# Editing a minibinder against pseudouridine synthase

An arginine on one strand of the target, pseudouridine synthase, meets the starting binder in several ways: a tyrosine lies against it, one glutamate pairs with its charge, and another hydrogen-bonds to it through the backbone. The binder has 73 residues. Every structure here, and every gain, loss or tie, is a computational estimate rather than a measurement.

Target sequence: MNSKTPDGDRIAKVIARAGVASRREAERMIEAGRVSVNGKVIDRAALNVTEKDAVTVDGKPLDAPEPPRLWLYHKPTGLVTTTKDEQGRPTIFDDLPEEMPRVLSVGRLDINSEGLLLLTNDGGVKRKLELPSTGWMRRYRVRVKGRPKDETFEPLRKGLDLDGEKFQPMTVTLDRQQGANAWVTVSIREGKNREVRRAMEAVGLSVNRLIRVSYGPFQLGQLKPGEVEEVRPRVMREQLGLKEDRPGKSGKGEAKPVPQRTRRPKRR

Starting binder: QLSEKEIEDLVEEKVEEKLNSRYSNSKLKKIKAKVKYNKRRKIYRVYAEVYFKYDDDDDDDPEETVFYFFIDD

A model of the two together, with the target as the first chain:
Amino acid sequence: MNSKTPDGDRIAKVIARAGVASRREAERMIEAGRVSVNGKVIDRAALNVTEKDAVTVDGKPLDAPEPPRLWLYHKPTGLVTTTKDEQGRPTIFDDLPEEMPRVLSVGRLDINSEGLLLLTNDGGVKRKLELPSTGWMRRYRVRVKGRPKDETFEPLRKGLDLDGEKFQPMTVTLDRQQGANAWVTVSIREGKNREVRRAMEAVGLSVNRLIRVSYGPFQLGQLKPGEVEEVRPRVMREQLGLKEDRPGKSGKGEAKPVPQRTRRPKRR
Amino acid sequence: QLSEKEIEDLVEEKVEEKLNSRYSNSKLKKIKAKVKYNKRRKIYRVYAEVYFKYDDDDDDDPEETVFYFFIDD
């Protein structure tokens, strides 16, 4: 219980950062025997802890790991997906609903791309979904300027070598021609930088709009721009091949999810 | 600080600019905007739901997008 590490923070500081109490209040809680570290009640504030230590206050975990959760997000155009934008541009994290917990994005979409972006509270889920060897299929609807025919896309289906960079074969379907513009569906199993845009340019088309509509088994569906929806935990675990660590949860299965349909602003 | 009318005009102007730039050959149909002032940075944060149609679209309901941008005070 009373381990010391050079990388830890003082326990009262950790409690205060969590918003449970001020540092002075945290010290009083410790002296009153209300704080446990790794299952042992501590009575001295002179203890450092790391994120690997299990801290409780009044029997409640301070930084207890939450179960993995996954959200669908319809990313609007004009938002960067990174938390570190040195140019000060708006990010997806600026506009997420206030009630959202802290989340990580699964991969990224270009600033002027839109559609399905997965969000998770769990670094393991993020890494699993981002791992190139998993080969998750990404499907896009693309509006292009041009009058392509089906054979226009044949180089992309075979796998295009563009300036020394090899693109994997793509599935490409011409959905609809509308005057000088067309809608095209593209499926790829990789996420090279600007890959769909570069592929369309390589076959003589300009991209007007790029919407990611699915990522692996996860679909954008009817989600409107800016909206988020949580994937039901059981569905997430089944699709990702995750096991439930606590099979004895109340109820005989997963609680039905309560969808988060509220966006920051209202639609229409 | 800008007036409500000035903000509305700037929002419409900016939305038209972004629409023409990002969704070429389209026509604006409707804007629903929320604007919040950030006193510390002296900027207006704008969240605009934008409804539009492509000029060569022969159907139905408008297309829908969202623009998020700032307006300097």
């Amino acid at each position: 219980m009373n381990s010391k590490t050079p990388d830890g923070d003082r326990i009262a500081k950790v409690i205060a950062r969590a918003g449970v109490a001020s540092r002075r209040e945290a010290e009083r809680m410790i002296e009153a025997g209300r704080v446990s570290v790794n299952g042992k009640v501590i009575d001295r504030a002179a203890l450092n802890v790391t994120e690997k230590d299990a801290v409780t206050v009044d029997g409640k975990p301070l930084d207890a790991p939450e179960p993995p959760r996954l959200w669908l997000y319809h990313k609007p155009t004009g938002l960067v997906t990174t938390t570190k934008d040195e140019q000060g541009r708006p990010t997806i994290f600026d506009d997420l609903p206030e009630e959202m917990p802290r989340v990580l994005s699964v991969g990224r979409l270009d600033i002027n791309s839109e559609g399905l972006l997965l969000l998770t509270n769990d670094g393991g889920v993020k890494r699993k979904l981002e791992l190139p060897s998993t080969g998750w299929m990404r499907r896009y609807r693309v509006r292009v300027k041009g009058r392509p025919k089906d054979e226009t896309f044949e180089p992309l289906r075979k796998g295009l070598d563009l300036d020394g960079e090899k693109f994997q074969p793509m599935t490409v379907t011409l959905d609809r021609q509308q005057g000088a513009n067309a809608w095209v569906t593209v499926s790829i199993r990789e996420g090279k930088n600007r890959e769909v845009r570069r592929a369309m340019e390589a076959v003589g088309l300009s991209v007007n709009r790029l919407i990611r509509v699915s990522y692996g088994p996860f679909q954008l569906g009817q989600l409107k721009p800016g909206e988020v929806e949580e994937v039901r935990p059981r569905v997430m675990r089944e699709q990702l091949g995750l096991k439930e660590d606590r099979p004895g949860k109340s109820g005989k299965g997963e609680a039905k999810p309560v969808p988060q349909r509220t966006r920051r602003p209202k639609r229409r | 600080q800008l007036s409500e009318k000035e903000i509305e005009d700037l929002v419409e102007e900016k939305v038209e600019e972004k629409l023409n730039s990002r969704y070429s050959n389209s026509k604006l149909k409707k804007i629903k905007a929320k604007v919040k002032y950030n006193k510390r940075r002296k900027i207006y944060r704008v969240y605009a739901e934008v409804y539009f149609k492509y000029d060569d679209d022969d159907d139905d309901d408008p297309e829908e997008t969202v623009f998020y941008f700032f307006i300097d005070d």

That arginine is the target's Arg209. Each mutant is made from the best design so far and compared with it.

## K34Y, Y47W and F70E

Do K34Y, Y47W and F70E together weaken or strengthen the binder's grip?

Prediction: They weaken it, and the starting design stays.

All three edits lie on strands. The binder's Lys34 and Tyr47 only graze the target, while Phe70 rests on the target's Pro90. Glutamate may suit that nonpolar contact poorly, but the mutant cannot be placed reliably, and no edit can be singled out.

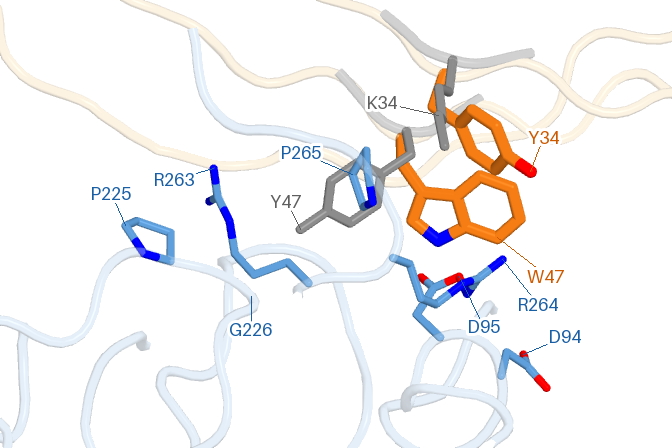
Y47W and K34Y laid onto the earlier pose near target Asp95, Pro225 and Arg264, with old side chains gray, new ones orange and target residues blue. The close-ups each come from a single predicted structure, whose polar contacts are dashed; only those that persist from model to model count as bonds in the text.

## E63D

What happens to affinity when E63D is introduced?

Prediction: Affinity falls, so Glu63 stays.

On the binder's third strand, Glu63 forms a salt bridge with the target's Arg209. Aspartate keeps the charge but is one carbon shorter and may reach the target less well. The mutant's pose is too uncertain to confirm this.

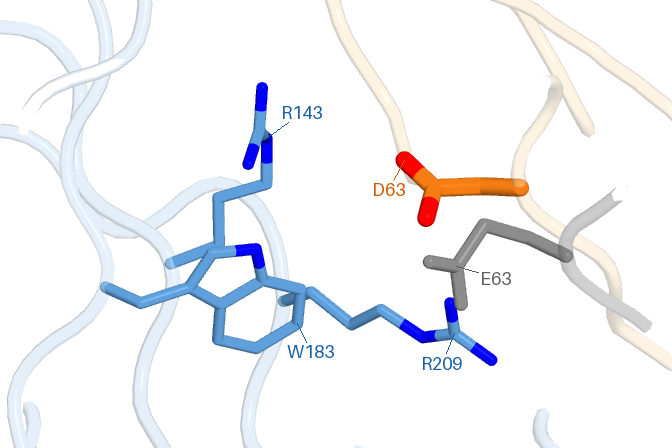
E63D with target Arg143, Trp183 and Arg209.

## E63F

Would switching to E63F improve binding?

Prediction: No, it is a lateral change and is not kept.

The binder sits differently, with Phe63 against the target's Lys145, Ala180 and Asn181. These contacts may offset the lost bridge to Arg209, though the changed pose blurs the comparison.

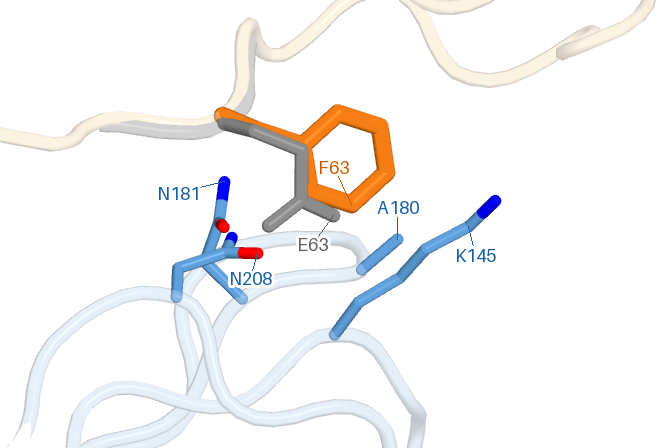
E63F, with the old binder laid onto the new pose, near target Lys145, Ala180 and Asn181.

## Y54W

Does Y54W loosen or tighten the grip?

Prediction: Neither. The grip is essentially unchanged, and the starting design stays.

On the binder's second strand, Tyr54 lies against the target's Arg143. The broader tryptophan also reaches Asn208 and Arg209. Elsewhere, the binder's Tyr68 loses contact with the target's Asp95, which may cancel any benefit.

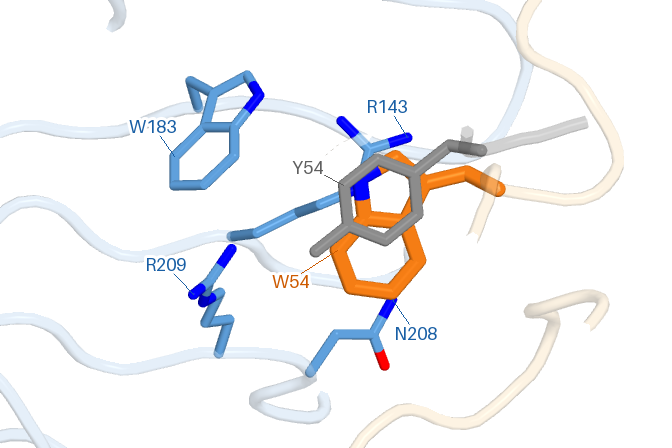
Y54W with target Arg143, Asn208 and Arg209.

## K34E, Y47R and Y54W

How does affinity respond to K34E, Y47R and Y54W together?

Prediction: Affinity rises, and all three edits are carried forward.

Where the binder's Tyr47 only brushed the target, Arg47 forms a salt bridge with Asp95 on a target helix. Trp54 again spreads across the target's Arg143, Asn208 and Arg209, while Glu34 makes no lasting contact. Since Y54W alone is neutral, the new bridge is a plausible cause, but this mutant does not isolate it.

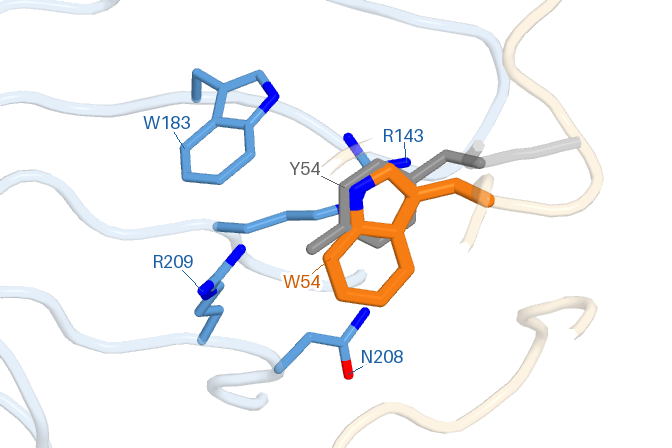
Y54W with target Arg143, Asn208 and Arg209.

## E49R

Would adopting E49R improve binding?

Prediction: Yes, and it becomes the best design so far.

By this point Glu49, on the binder's second strand, has no regular partner on the target. Arginine hydrogen-bonds to the backbone of the target's Pro225. Its length and hydrogen-bond donors probably suit that loop's carbonyl oxygen, to which glutamate cannot donate.

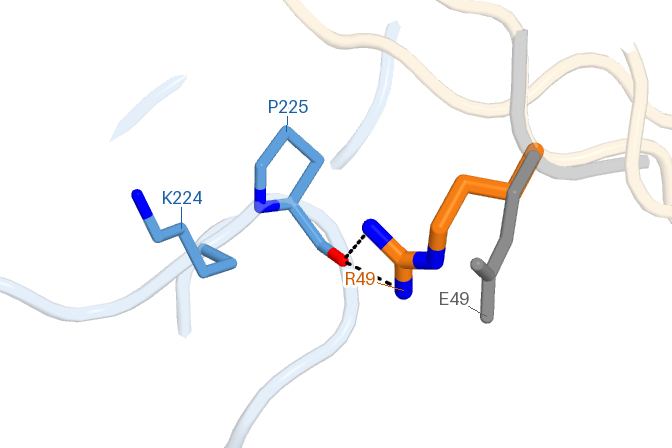
E49R with target Lys224 and Pro225.

## W54L

Does W54L weaken or strengthen the grip?

Prediction: It weakens it greatly, so Trp54 stays.

Leucine still touches the target's Arg143 but no longer Asn208 or Arg209. The neighboring binder loop changes partners too: Asp56 loses the target's Arg143 and Asn181, and Asp55 takes over Arg143. Since tyrosine and tryptophan perform alike here, a flat aromatic ring may be what suits the arginine and steadies the loop.

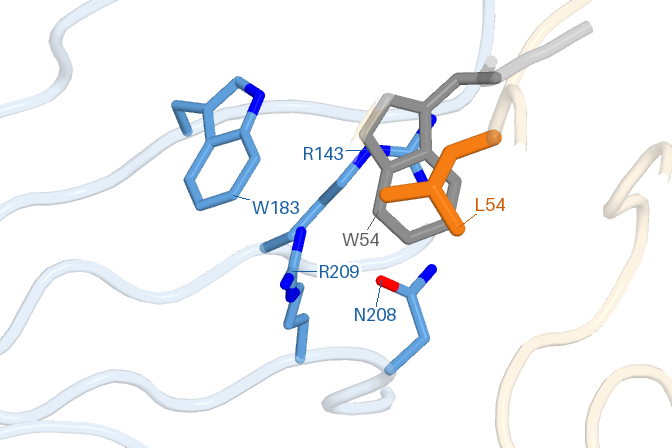
W54L with target Arg143, Asn208 and Arg209.

## Y23M, E64A and F70L

What happens to affinity with Y23M, E64A and F70L?

Prediction: Affinity falls sharply, and none is kept.

The binder's loop residue Tyr23 lies against the target's Thr77 and Arg209 and hydrogen-bonds to Glu114. Binder Glu64 meets Pro225 and bonds through its backbone to Arg209, while Phe70 now just skims Pro90. Methionine lacks tyrosine's ring and hydroxyl, and alanine offers little surface. Either could matter, but the edits come together and yield no dependable pose.

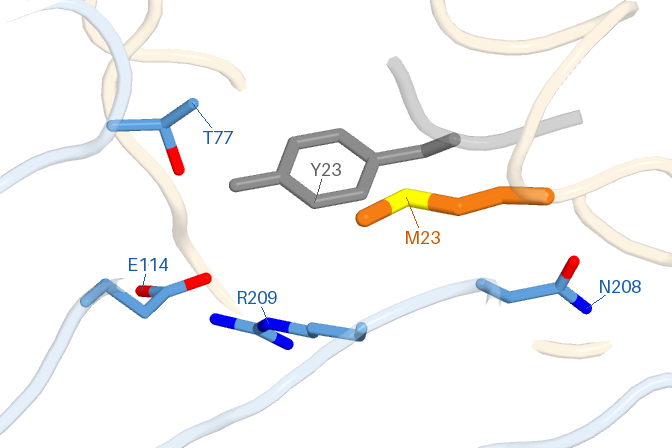
Y23M with target Thr77, Glu114 and Arg209.

## Y68V

Would moving to Y68V improve binding?

Prediction: Yes, and Val68 is carried forward.

On the binder's third strand, Tyr68 rests on the target's Leu79 and Pro90. Valine keeps both and also touches Asp95. A compact, strand-favoring side chain may fit this largely nonpolar patch more snugly.

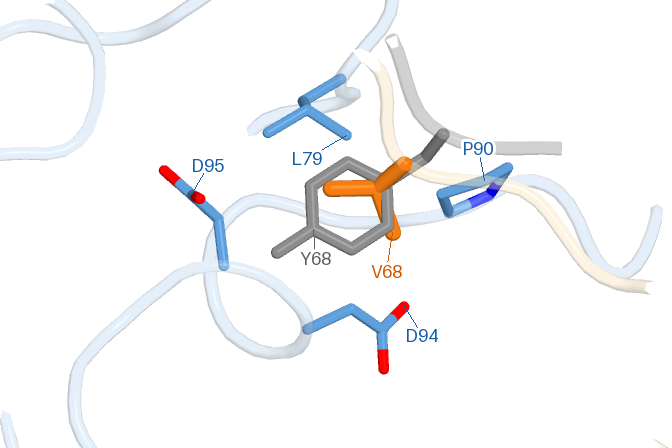
Y68V with target Leu79, Pro90 and Asp95.

## D61E

Does D61E loosen or tighten the grip?

Prediction: Neither, and Asp61 stays.

In this binder loop position, neither acid makes lasting contact with the target, so the extra carbon probably has little to act on.

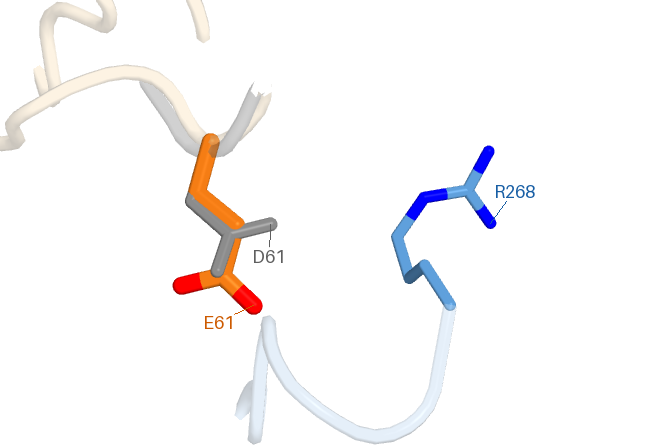
D61E with target Arg268.

## R47K, R49H and D61S

What becomes of affinity with R47K, R49H and D61S?

Prediction: Affinity falls, and the edits are dropped.

The binder's Lys47 keeps the bridge to the target's Asp95 and adds a hydrogen bond to its backbone. His49 loses arginine's bond to the target's Pro225, and Ser61, like aspartate, finds no partner. The loss at position 49 is the likeliest cause, though it is not tested alone.

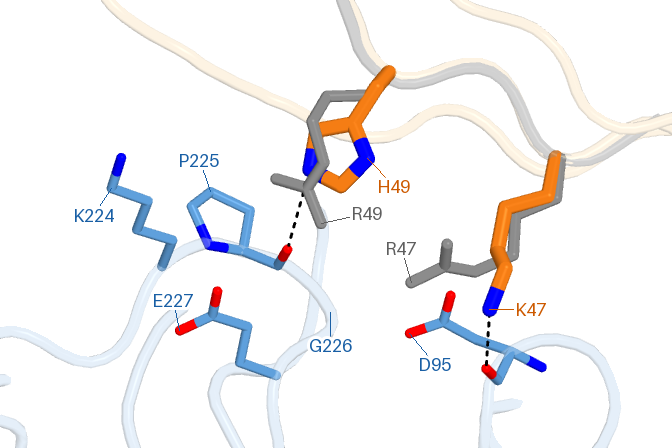
R47K and R49H with target Asp95 and Pro225.

## R47H

Would switching to R47H improve binding?

Prediction: No, it is a setback, so Arg47 stays.

The binder's salt bridge with the target's Asp95 becomes a hydrogen bond. Histidine is shorter and mostly uncharged at neutral pH, which suggests that positive charge matters here.

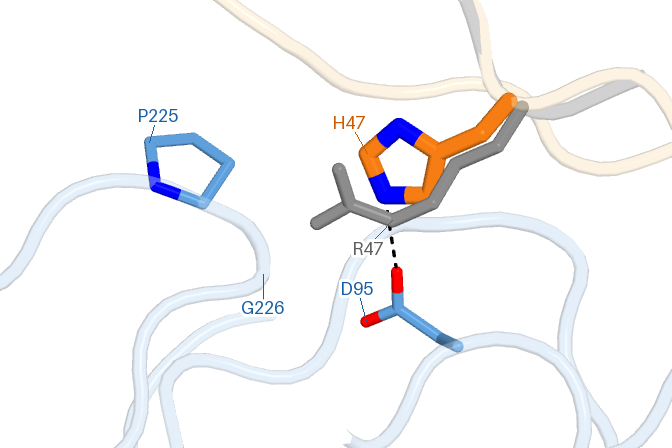
R47H with target Asp95, Pro225 and Gly226.

## E63F on the updated binder

Does E63F now weaken or strengthen the grip?

Prediction: Neither, and Glu63 stays.

Phe63 trades the bridge to the target's Arg209 for contact with Trp183 and Arg268, while the binder's Asp57 loses its bridge to Arg176. With phenylalanine tolerated twice and aspartate unfavorable, reach may matter more here than charge.

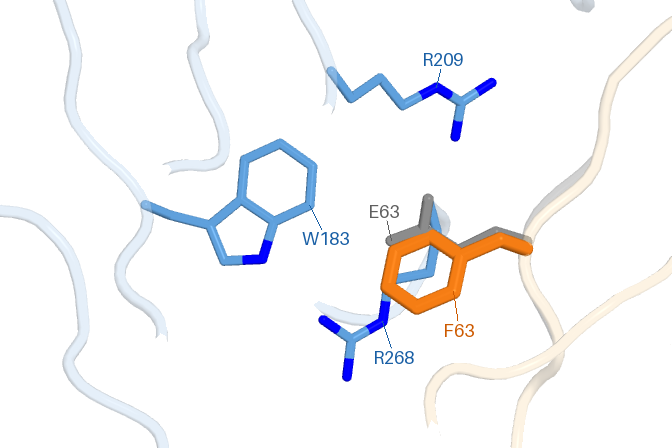
E63F with target Trp183, Arg209 and Arg268.

## F52I

What happens to affinity when F52I is introduced?

Prediction: Affinity drops steeply, so Phe52 stays.

Phe52, on the binder's second strand, only grazes the target's Arg209, and isoleucine has no lasting target contact. That small difference hardly explains the drop, but contacts change elsewhere. The binder's Tyr23, Arg49 and Asp56 lose the target's Thr77, Pro225 and Arg143, respectively. New links, including binder Arg41 to target Asp94, apparently fail to compensate. Phe52 may support the shape of the binding face.

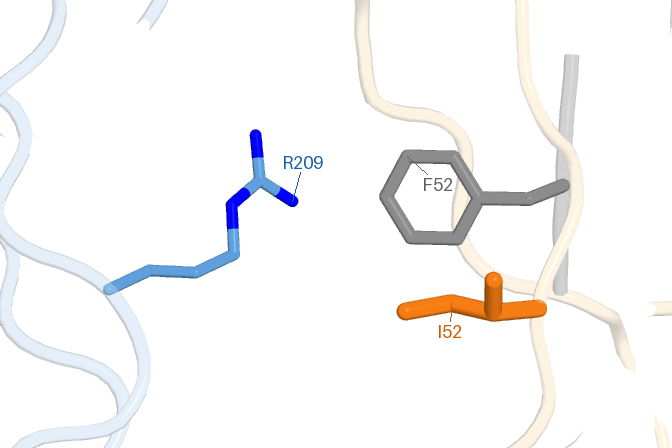
F52I with target Arg209.

## R22F

Would adopting R22F improve binding?

Prediction: No, it is a lateral change and is not kept.

On the binder's helix, Arg22 lightly touches the target's Thr77, Asn112 and Asn208. Phenylalanine settles against Thr77, Gly78 and Asn112, but the binder's Asp57 loses its bridge to the target's Arg176. The gain and loss may balance.

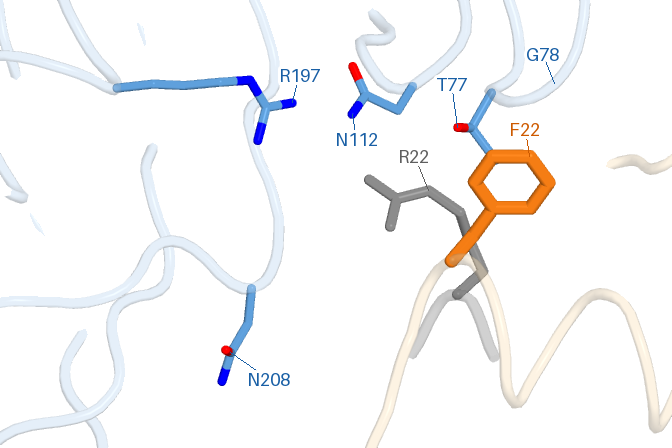
R22F with target Thr77, Gly78 and Asn112.

## The best design overall

The best design carries K34E, Y47R, E49R, Y54W and Y68V. It is predicted to bind far better than the starting binder, with a confidently modelled interface.

Final binder: QLSEKEIEDLVEEKVEEKLNSRYSNSKLKKIKAEVKYNKRRKIYRVRARVYFKWDDDDDDDPEETVFVFFIDD

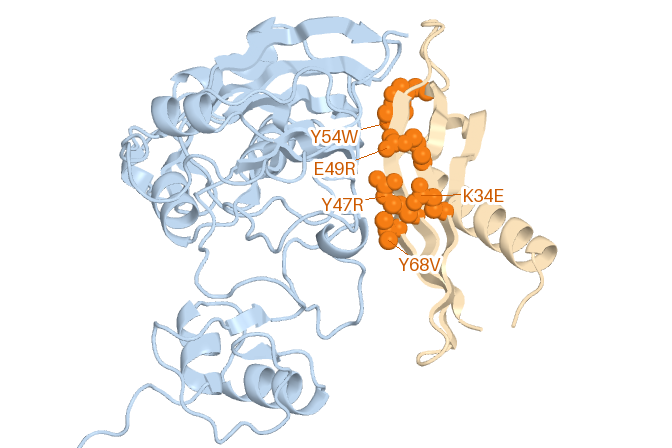
The final complex, with the target pale blue, the binder pale orange and side chains that differ from the start as orange spheres.

## What this target wants

The predictions favor an aromatic ring at binder position 54, against the target's Arg143, with binder Asp56 and Asp57 pairing with Arg143 and Arg176. They favor arginine at binder position 47 for the target's Asp95, arginine at 49 for the Pro225 backbone, and compact valine at 68 for Leu79 and Pro90.

Around the target's Arg209, the modelled interface also rests on the binder's Tyr23, Glu63 and Glu64. Binder Val66, Phe67 and Phe70 cover the target's Pro76, Thr77 and Pro90, although the roles of these three, Tyr23 and Glu64 are not tested singly.

The predictions argue most strongly against single edits that replace the binder's rings with leucine at 54 or isoleucine at 52, even though Phe52 hardly meets the target. They also disfavor histidine at 47 and shortening Glu63 to aspartate.